Interface review of an antibody Fv against a Thiothrix death-on-curing toxin

The binder covered a largely helical surface of a type II toxin-antitoxin system death-on-curing family toxin from Thiothrix. An arginine-bearing helix ran through the site, flanked by loops, a small hydrophobic patch and several acidic residues. Every structure and outcome described here was computed, and none was checked at the bench.

Target sequence: MMEFVLLTVEDVEYLHEQVLYPGELVGFAGDKSLAGVLARVENRLAYGLLSDVFELAATYAVVLAVGHVFNDGNKRTAFAAMNISLVLNGIEPTFDVMEAADLMVKAAQGHMDEPALAEWLRQQVYPTA

Starting Fv: VH: EVQLVQSGAEVKKPGESLKISCKASGYNFTYHIIGWVRQMPGKGLEWMGIIEPGKSVIRYSPSFQGQVTISADKSISTAYLQWSSLKASDTAMYYCARQNSTTDDVDYWGQGTLVTVSS VL: DIQMTQSPSSLSASVGDRVTITCQASQDIIDHLNWYQQKPGKAPKLLIYDANTLETGVPSRFSGSGSGTDFTLTISSLQPEDIATYYCQQSRYLNKRTFGQGTKVEIK

Folding the sequences together gives this model.
């Protein structure tokens, strides 16, 4: 199986800082653990539950969007993590901006499963004729 | 609505084979891990193992490895637990359990299948 | 294998009492700790996931706390319908999703 490049806690904290607008609050909201959220990705990988980079990226997007670990910018951080995980693993993402925004809202509401998002990502990069 | 409907109670003798089922509905069967949980009479819950039906990934708890077989049939959204040779100590309630795909907790349980093994 | 140890094994309390159940993991599980309620003759029901997050529809008198290896379930004001057995479960290690032995809660 191909080895994936994974995001660290430091990587995601850096992404969080980069996506904030002026006046938004940096840092963690309450008792949620970023390490705990990222461990769910590593766990799935370790047990053979992620078959390709799209499933990896989708998992980052969903666990971060739902995890509510930051005061502000949770959806934007989740989207950034999704994109960066694709890039680090050799995939240049080409998304319809409006669809991506809608899917991140759904993910944050708990209305988007990782497999469904992975399938959408796969279709965006490798559309079928 | 998500539902897990298990096959009916079984009364068996030691040495017989058995396959019990858990039929899922209300969601995409291939998107969620299904686990099996044993509860012996008057005892606590014991995790037996999991299947992820989409990738055919099966993992057993160490104490159940080699003792049972977990499988699934995607075409009918059904997970199975089976024994090749039952023992009296297999007498228990058996639950199937759906794992939340994001948080890994069990969000839906089957109603349970009582298996009684006696001579 | 990972071991989950609950305390106490059983307890009796009066309606309105604060009830505390503890769960200890043999290894660091971060916050991957779930609590389930099982009433007699019924399948278990999820109460809390991620150590401290209430499942939808669970009364606010239930709360969870802890991280690492030591976790607590609290019922702030015990009600008659809370008579049940409560189980902790770790979900950090997928092929070792072990349960605690359970805590039976009864009304005096």
């Amino acid at each position: 199986m191909m080895e994936f490049v994974l995001l660290t806690v430091e990587d995601v904290e850096y992404l969080h800082e980069q996506v904030l607008y002026p006046g938004e609050l940096v840092g963690f909201a309450g008792d949620k653990s970023l390490a705990g959220v990222l461990a769910r990705v590593e766990n799935r990988l370790a047990y053979g539950l992620l078959s390709d980079v799209f499933e990896l990226a989708a998992t980052y997007a969903v666990v971060l969007a739902v995890g509510h670990v930051f005061n502000d910018g949770n959806k934007r951080t989740a989207f950034a993590a999704m994109n960066i995980s694709l890039v680090l693993n050799g995939i240049e993402p080409t998304f319809d901006v409006m669809e991506a925004a809608d899917l991140m809202v759904k993910a944050a509401q708990g209305h988007m499963d990782e497999p469904a998002l992975a399938e959408w990502l796969r279709q965006q990069v490798y559309p079928t004729a | 609505e998500v539902q897990l409907v298990q096959s009916g109670a079984e009364v068996k003798k030691p040495g017989e084979s058995l396959k019990i089922s858990c039929k899922a509905s209300g969601y995409n069967f291939t998107y969620h891990i299904i686990g099996w949980v044993r509860q012996m009479p008057g005892k606590g819950l014991e995790w037996m193992g999991i299947i992820e039906p989409g990738k055919s990934v099966i993992r057993y708890s160490p104490s159940f490895q080699g003792q049972v077989t977990i499988s699934a049939d995607k075409s009918i959204s059904t997970a199975y637990l089976q024994w090749s040779s039952l023992k009296a100590s297999d007498t228990a309630m058996y639950y199937c359990a759906r794992q939340n795909s994001t948080t890994d907790d069990v969000d839906y349980w089957g109603q349970g299948t009582l298996v009684t093994v006696s001579s | 294998d990972i071991q989950m140890t609950q305390s106490p094994s059983s307890l009796s309390a009066s309606v309105g009492d604060r009830v505390t159940i503890t769960c200890q993991a043999s290894q660091d599980i971060i916050d991957h700790l779930n609590w389930y309620q099982q009433k007699p003759g019924k399948a278990p029901k999820l109460l809390i996931y991620d150590a401290n997050t209430l499942e939808t529809g669970v009364p606010s008198r239930f709360s969870g706390s802890g991280s690492g290896t030591d976790f607590t379930l609290t019922i702030s004001s015990l009600q008659p319908e809370d008579i049940a057995t409560y189980y902790c479960q770790q979900s950090r290690y997928l092929n070792k999703r072990t349960f605690g032995q359970g805590t039976k809660v009864e009304i005096k």

Numbering is sequential along each chain. Binder residues are marked heavy or light, and the parent sequence means the best design up to that point.

1. The first candidate carried light p.Ile30Ser/p.Asn52Gln. The isoleucine had rested on target Gly36, while the asparagine had grazed target Asp31 and Lys32. Binding was expected to decrease relative to the parent sequence, which was retained. The serine only brushed target Ser33 and Gly36, and the glutamine stayed peripheral. Lost nonpolar contact with the helix was a plausible cause, though neither mutation was tested alone.

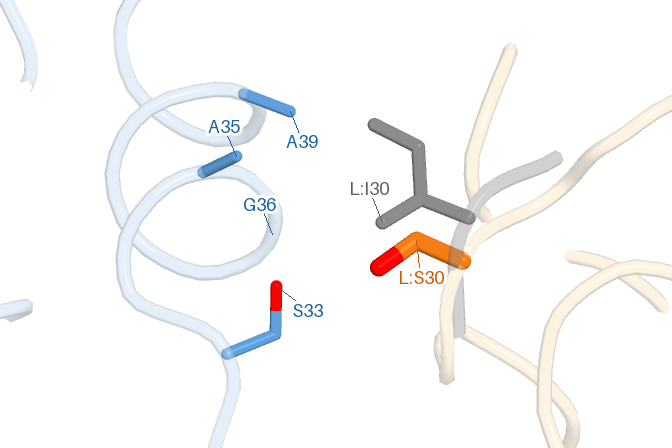
Light p.Ile30Ser near target Ser33 and Gly36, with the old side chain gray, the new one orange and target residues blue. Only one of the repeated predictions is pictured each time, with dashes for its possible hydrogen bonds; a bond that most other predictions lack is treated as absent in the text.

2. Heavy p.Tyr31Phe and light p.Asn95Tyr replaced a tyrosine lying against target Pro115 and Ala116 and an asparagine hydrogen-bonded to target Tyr47. With these, the Fv was predicted to bind much as before, and neither was kept. The phenylalanine met target Asp113 and Pro115, while the new tyrosine lay against target Tyr47 without the hydrogen bond. Aromatic packing may have sufficed at both sites.

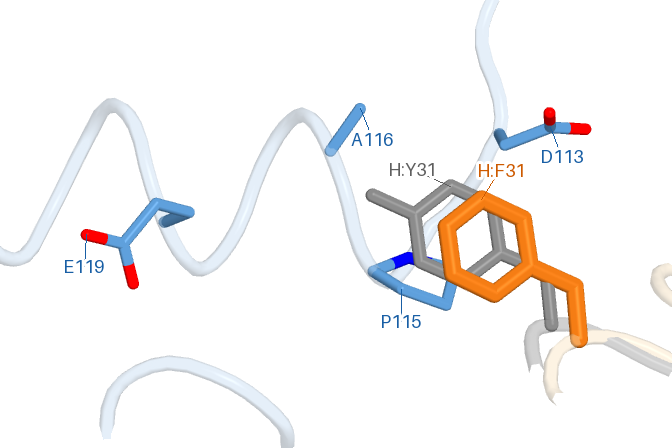
Heavy p.Tyr31Phe beside target Asp113, Pro115 and Ala116.

3. This candidate combined heavy p.Tyr31Gly/p.Lys55His/p.Arg59Val with light p.Asn52Asp. The tyrosine had covered target Pro115 and Ala116, the lysine had touched target Leu49 and paired with Glu55, and the arginine had bonded to the target Tyr47 backbone. The asparagine had been marginal. The computed call was that binding was sharply down, and the set was discarded. No reliable pose emerged. Changing several contacting side chains together probably removed too much support.

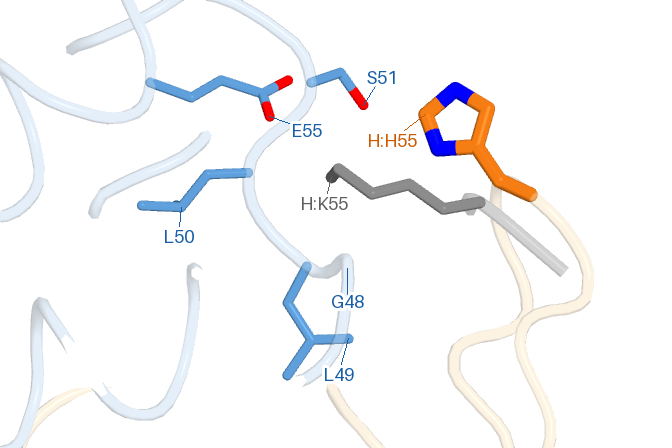
Heavy p.Lys55His, overlaid on the parent pose, near target Leu49 and Glu55.

4. Heavy p.Thr102Glu came with light p.Asp31His. The threonine, in CDR-H3, had nestled against target Val62, Val63 and Val66 and hydrogen-bonded to Glu114 and, through its backbone, Arg44. The aspartate had skimmed target Ser33 and Gly36. The pair was a large predicted loss for binding and was dropped. The Fv could not be placed with confidence. A carboxylate beside valines and another glutamate would plausibly suffer both desolvation and repulsion, although the histidine could have contributed.

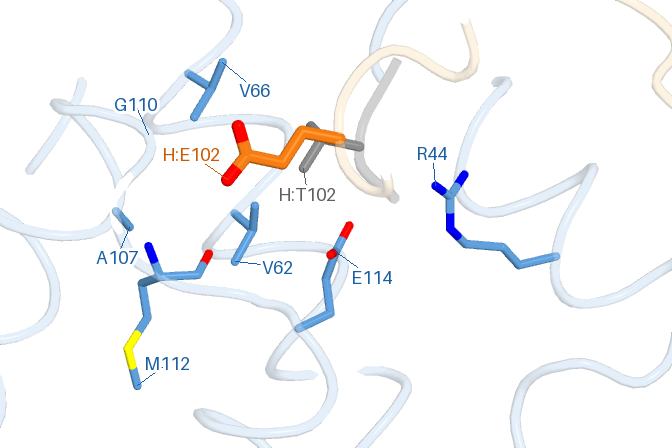
Heavy p.Thr102Glu among target Arg44, Val62, Val66 and Glu114.

5. Heavy p.Lys55Arg and light p.Arg92Lys exchanged basic residues. The original lysine had contacted target Leu49 and Glu55, and the original arginine's backbone had bonded to target Asn43. In the predictions the exchange appeared severely detrimental to binding, so the parent sequence stood. Those contacts all persisted, and heavy Arg55 added hydrogen bonds to target Ser51 and the Leu49 backbone. The contacts did not explain the result.

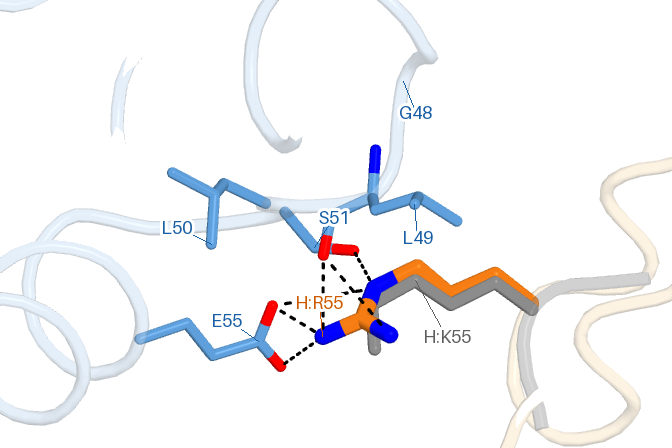
Heavy p.Lys55Arg alongside target Leu49, Ser51 and Glu55.

6. Light p.Asn52Lys/p.Ser91Asp altered residues with only glancing contacts, the asparagine at target Asp31 and Lys32 and the serine at target Arg40 and Asn43. Binding was expected to increase, and this candidate became the parent sequence. Light Asp91 formed a salt bridge with target Arg40, while light Lys52 remained marginal. Elsewhere, heavy Arg59 settled against target Tyr47 and light Asp31 bonded to the target Ser33 backbone. An extra acid at the arginine was the likeliest explanation, though it was not isolated.

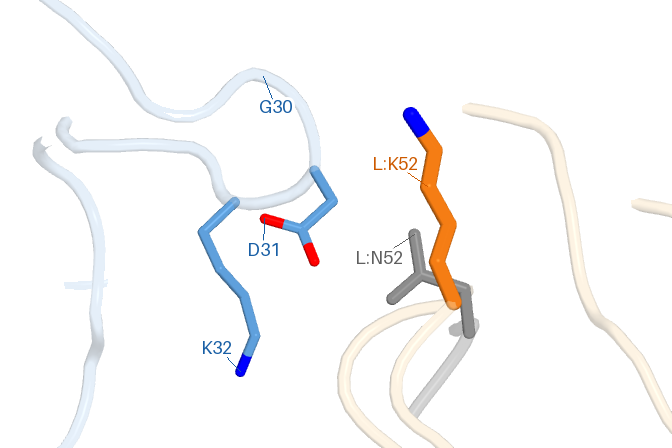
Light p.Asn52Lys near target Gly30, Asp31 and Lys32.

7. The next mutations were light p.Lys52Thr/p.Thr53Asp/p.Asp91Ser/p.Arg92Lys. In that order, the old residues had brushed target Gly30 and Asp31, hydrogen-bonded to Lys32, paired with Arg40 and made a backbone bond to Asn43. With this set, the Fv was predicted to bind less avidly, and nothing was carried forward. Light Asp53 gained a salt bridge to target Lys32, but light Asp50 lost its own, and light Ser91 could not keep the bridge to target Arg40. That net loss of charge pairing may have mattered.

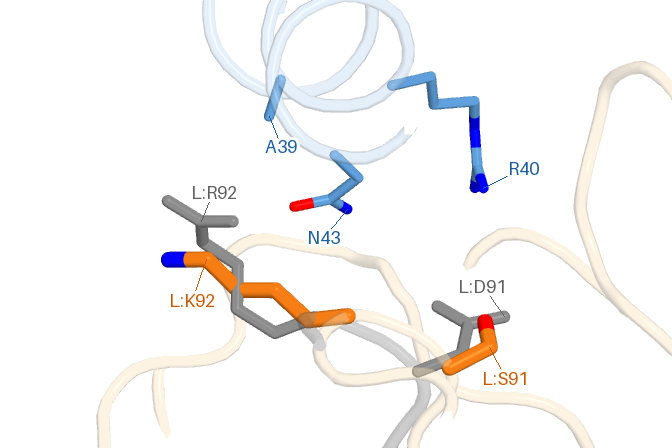
Light p.Asp91Ser/p.Arg92Lys with target Ala39, Arg40 and Asn43.

8. Heavy p.Ser101Trp/p.Asp104Tyr was joined by light p.Asp31Tyr/p.Asn95Trp. The heavy serine had bonded to target Arg44 and Glu114, and the heavy aspartate had bridged target Arg40 and Arg44. The light residues had bonded to the target Ser33 backbone and Tyr47, respectively. The predicted call was that binding was steeply down, and the candidate was set aside. No dependable pose was found. Bulky rings probably crowded sites suited to short polar groups, besides removing a charge partner for the arginines.

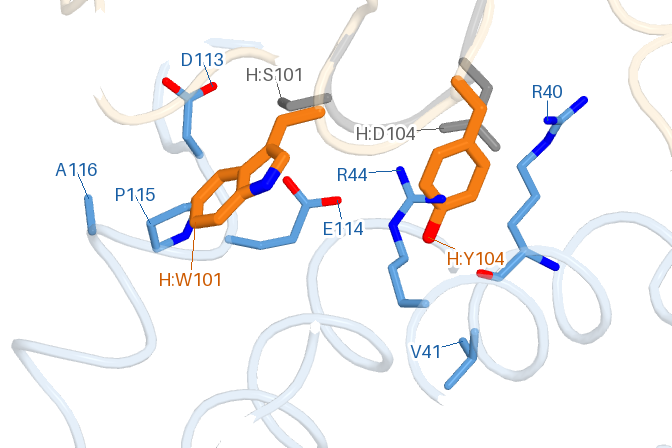
Heavy p.Ser101Trp/p.Asp104Tyr, overlaid on the parent pose, near target Arg40, Arg44 and Glu114.

9. Heavy p.Gln99Leu and light p.Asn95Asp replaced a glutamine that scarcely reached target Arg44 and an asparagine that leaned on and hydrogen-bonded to target Tyr47. The pair was a predicted gain for binding and entered the parent sequence. The aspartate kept both interactions, the leucine had no lasting target contact, and a few contacts elsewhere lapsed, including the bond from heavy Arg59 to the target Tyr47 backbone. The interface offered no clear reason for the gain.

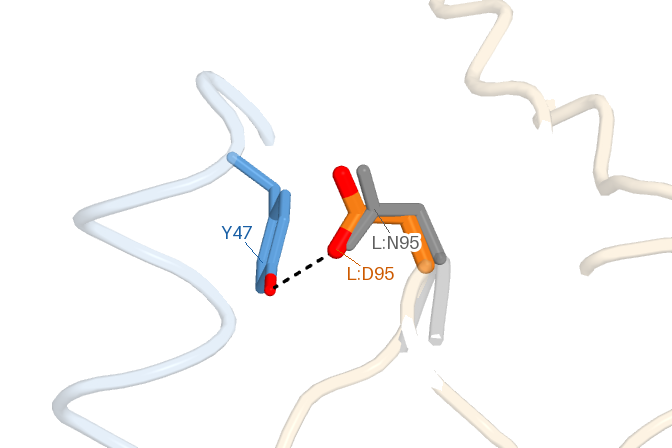
Light p.Asn95Asp beside target Tyr47.

10. This candidate carried heavy p.Asn28Ile/p.Tyr31His and light p.Ile30Tyr/p.Arg97Ser. Heavy Tyr31 had lain against target Asp113 and Pro115, and light Ile30 against target Ala35 and Gly36. The other two had made no consistent contact. The set appeared beneficial to modelled binding, and all four were adopted. Heavy His31 added a hydrogen bond to target Asp113, and light Tyr30 extended its coverage to target Ala39. Small helix residues leave room for a broad ring, so either contact could have helped, as could indirect effects of the noncontacting mutations.

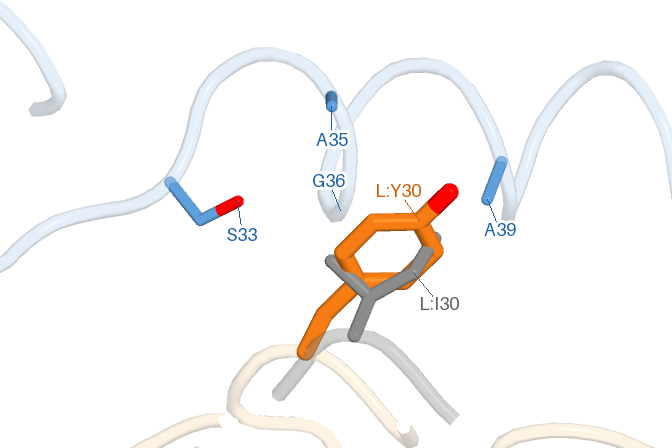
Light p.Ile30Tyr with target Ala35, Gly36 and Ala39.

11. Heavy p.Asp104Gly and light p.Arg92Gln changed the aspartate paired with target Arg40 and Arg44 and the arginine bonded to target Asn43. Binding was expected to decrease, and the parent sequence was kept. The glycine made neither salt bridge, and the glutamine held target Asn43 through its backbone alone. Removing an acid from the target's arginines was the probable cost, perhaps compounded by the lost side-chain hydrogen bond.

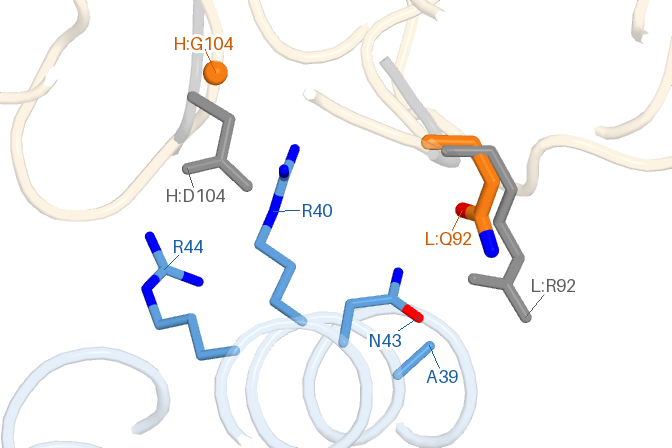
Heavy p.Asp104Gly and light p.Arg92Gln near target Arg40, Asn43 and Arg44.

12. Heavy p.Thr102Gly/p.Thr103Asn replaced adjacent threonines. The first had contacted the target's valine patch and Glu114, and the second had made a backbone bond to target Arg40. With both mutations, the Fv was predicted to bind about as before, and the parent sequence stayed. The glycine gave up the valine packing but bonded to target Glu114 through its backbone, while the asparagine bonded to target Arg40. Polar contacts may have compensated for the missing packing.

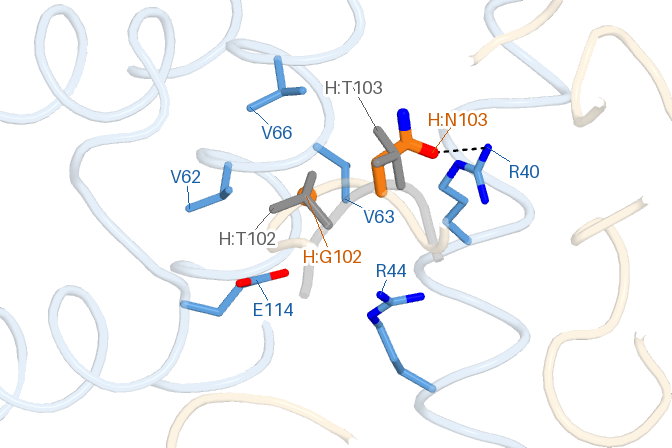
Heavy p.Thr102Gly/p.Thr103Asn among target Arg40, Val62, Val63, Val66 and Glu114.

13. Heavy p.Val57Ala/p.Thr102Val/p.Asp104Gly came with light p.Lys52Gln. On the target, the valine had touched Leu49, the threonine the valine patch and Glu114, the aspartate Arg40 and Arg44, and the lysine Asp31. The computed call was that binding was down, and the set was not kept. Heavy Val102 retained only target Val63, and the other new residues made faint contacts. The lost salt bridges echoed candidate 11, although the missing bond to target Glu114 could also have counted.

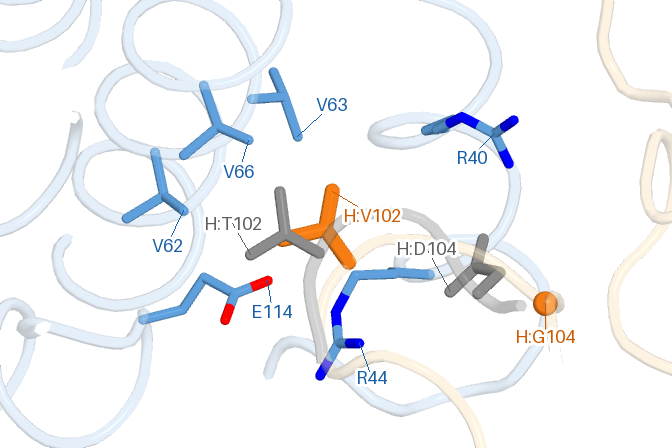
Heavy p.Thr102Val/p.Asp104Gly with target Arg40, Arg44, Val63 and Glu114.

14. Light p.Asp91Glu/p.Leu94Thr changed an aspartate paired with target Arg40 and a leucine that met target Tyr47 through packing and a backbone bond. The pair was roughly binding-neutral in the predictions and was not adopted. Both replacements preserved those interactions, suggesting that charge mattered more than length at light 91 and that light 94 did not require leucine.

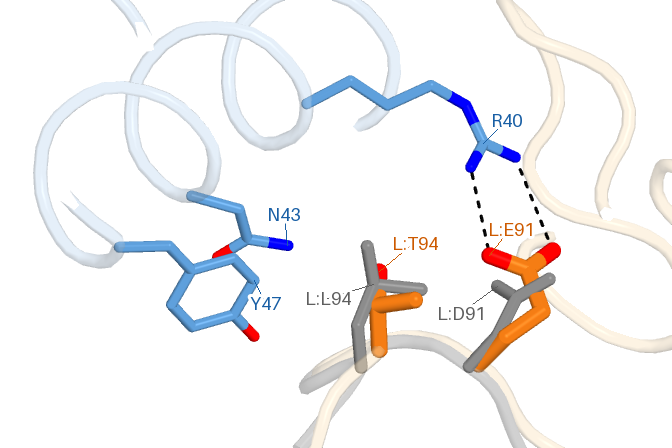
Light p.Asp91Glu/p.Leu94Thr near target Arg40, Asn43 and Tyr47.

Candidate 10 was the best design overall, with a confidently modelled interface and far better predicted binding than the start. It carried heavy p.Asn28Ile/p.Tyr31His/p.Gln99Leu and light p.Ile30Tyr/p.Asn52Lys/p.Ser91Asp/p.Asn95Asp/p.Arg97Ser.

Final Fv: VH: EVQLVQSGAEVKKPGESLKISCKASGYIFTHHIIGWVRQMPGKGLEWMGIIEPGKSVIRYSPSFQGQVTISADKSISTAYLQWSSLKASDTAMYYCARLNSTTDDVDYWGQGTLVTVSS VL: DIQMTQSPSSLSASVGDRVTITCQASQDIYDHLNWYQQKPGKAPKLLIYDAKTLETGVPSRFSGSGSGTDFTLTISSLQPEDIATYYCQQDRYLDKSTFGQGTKVEIK

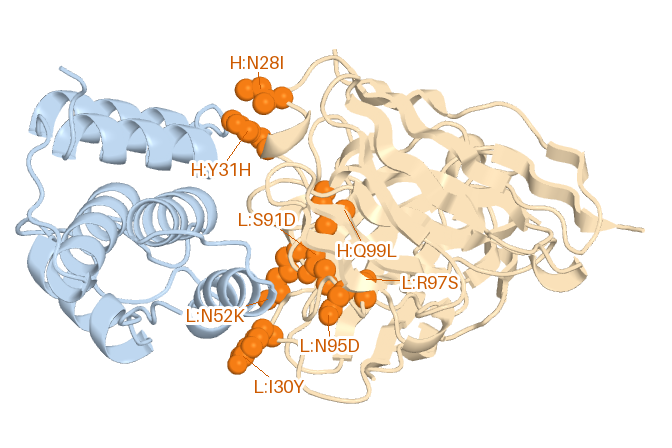
The final complex, with the target pale blue, the binder pale orange and side chains that differ from the start as orange spheres.

Above all, the predictions favored acids around target Arg40 and Arg44: heavy Asp104 reached both, while light Asp50 and either acid at light 91 paired with Arg40. They also favored compact residues at heavy 101 to 103 that could hydrogen-bond to those arginines and target Glu114. Around this core, the preferred design placed a ring at light 30 over the target helix, histidine at heavy 31 beside target Asp113, lysine at heavy 55 by target Leu49 and Glu55, and light Arg92, Leu94 and Asp95 along target Asn43 and Tyr47.

The predictions disfavored candidates that removed heavy Asp104, put an acid at heavy 102, crowded CDR-H3 with aromatics, shrank light 30, or replaced heavy Lys55 or light Arg92, even conservatively. Because every candidate carried several mutations, each of these positional preferences remained an inference.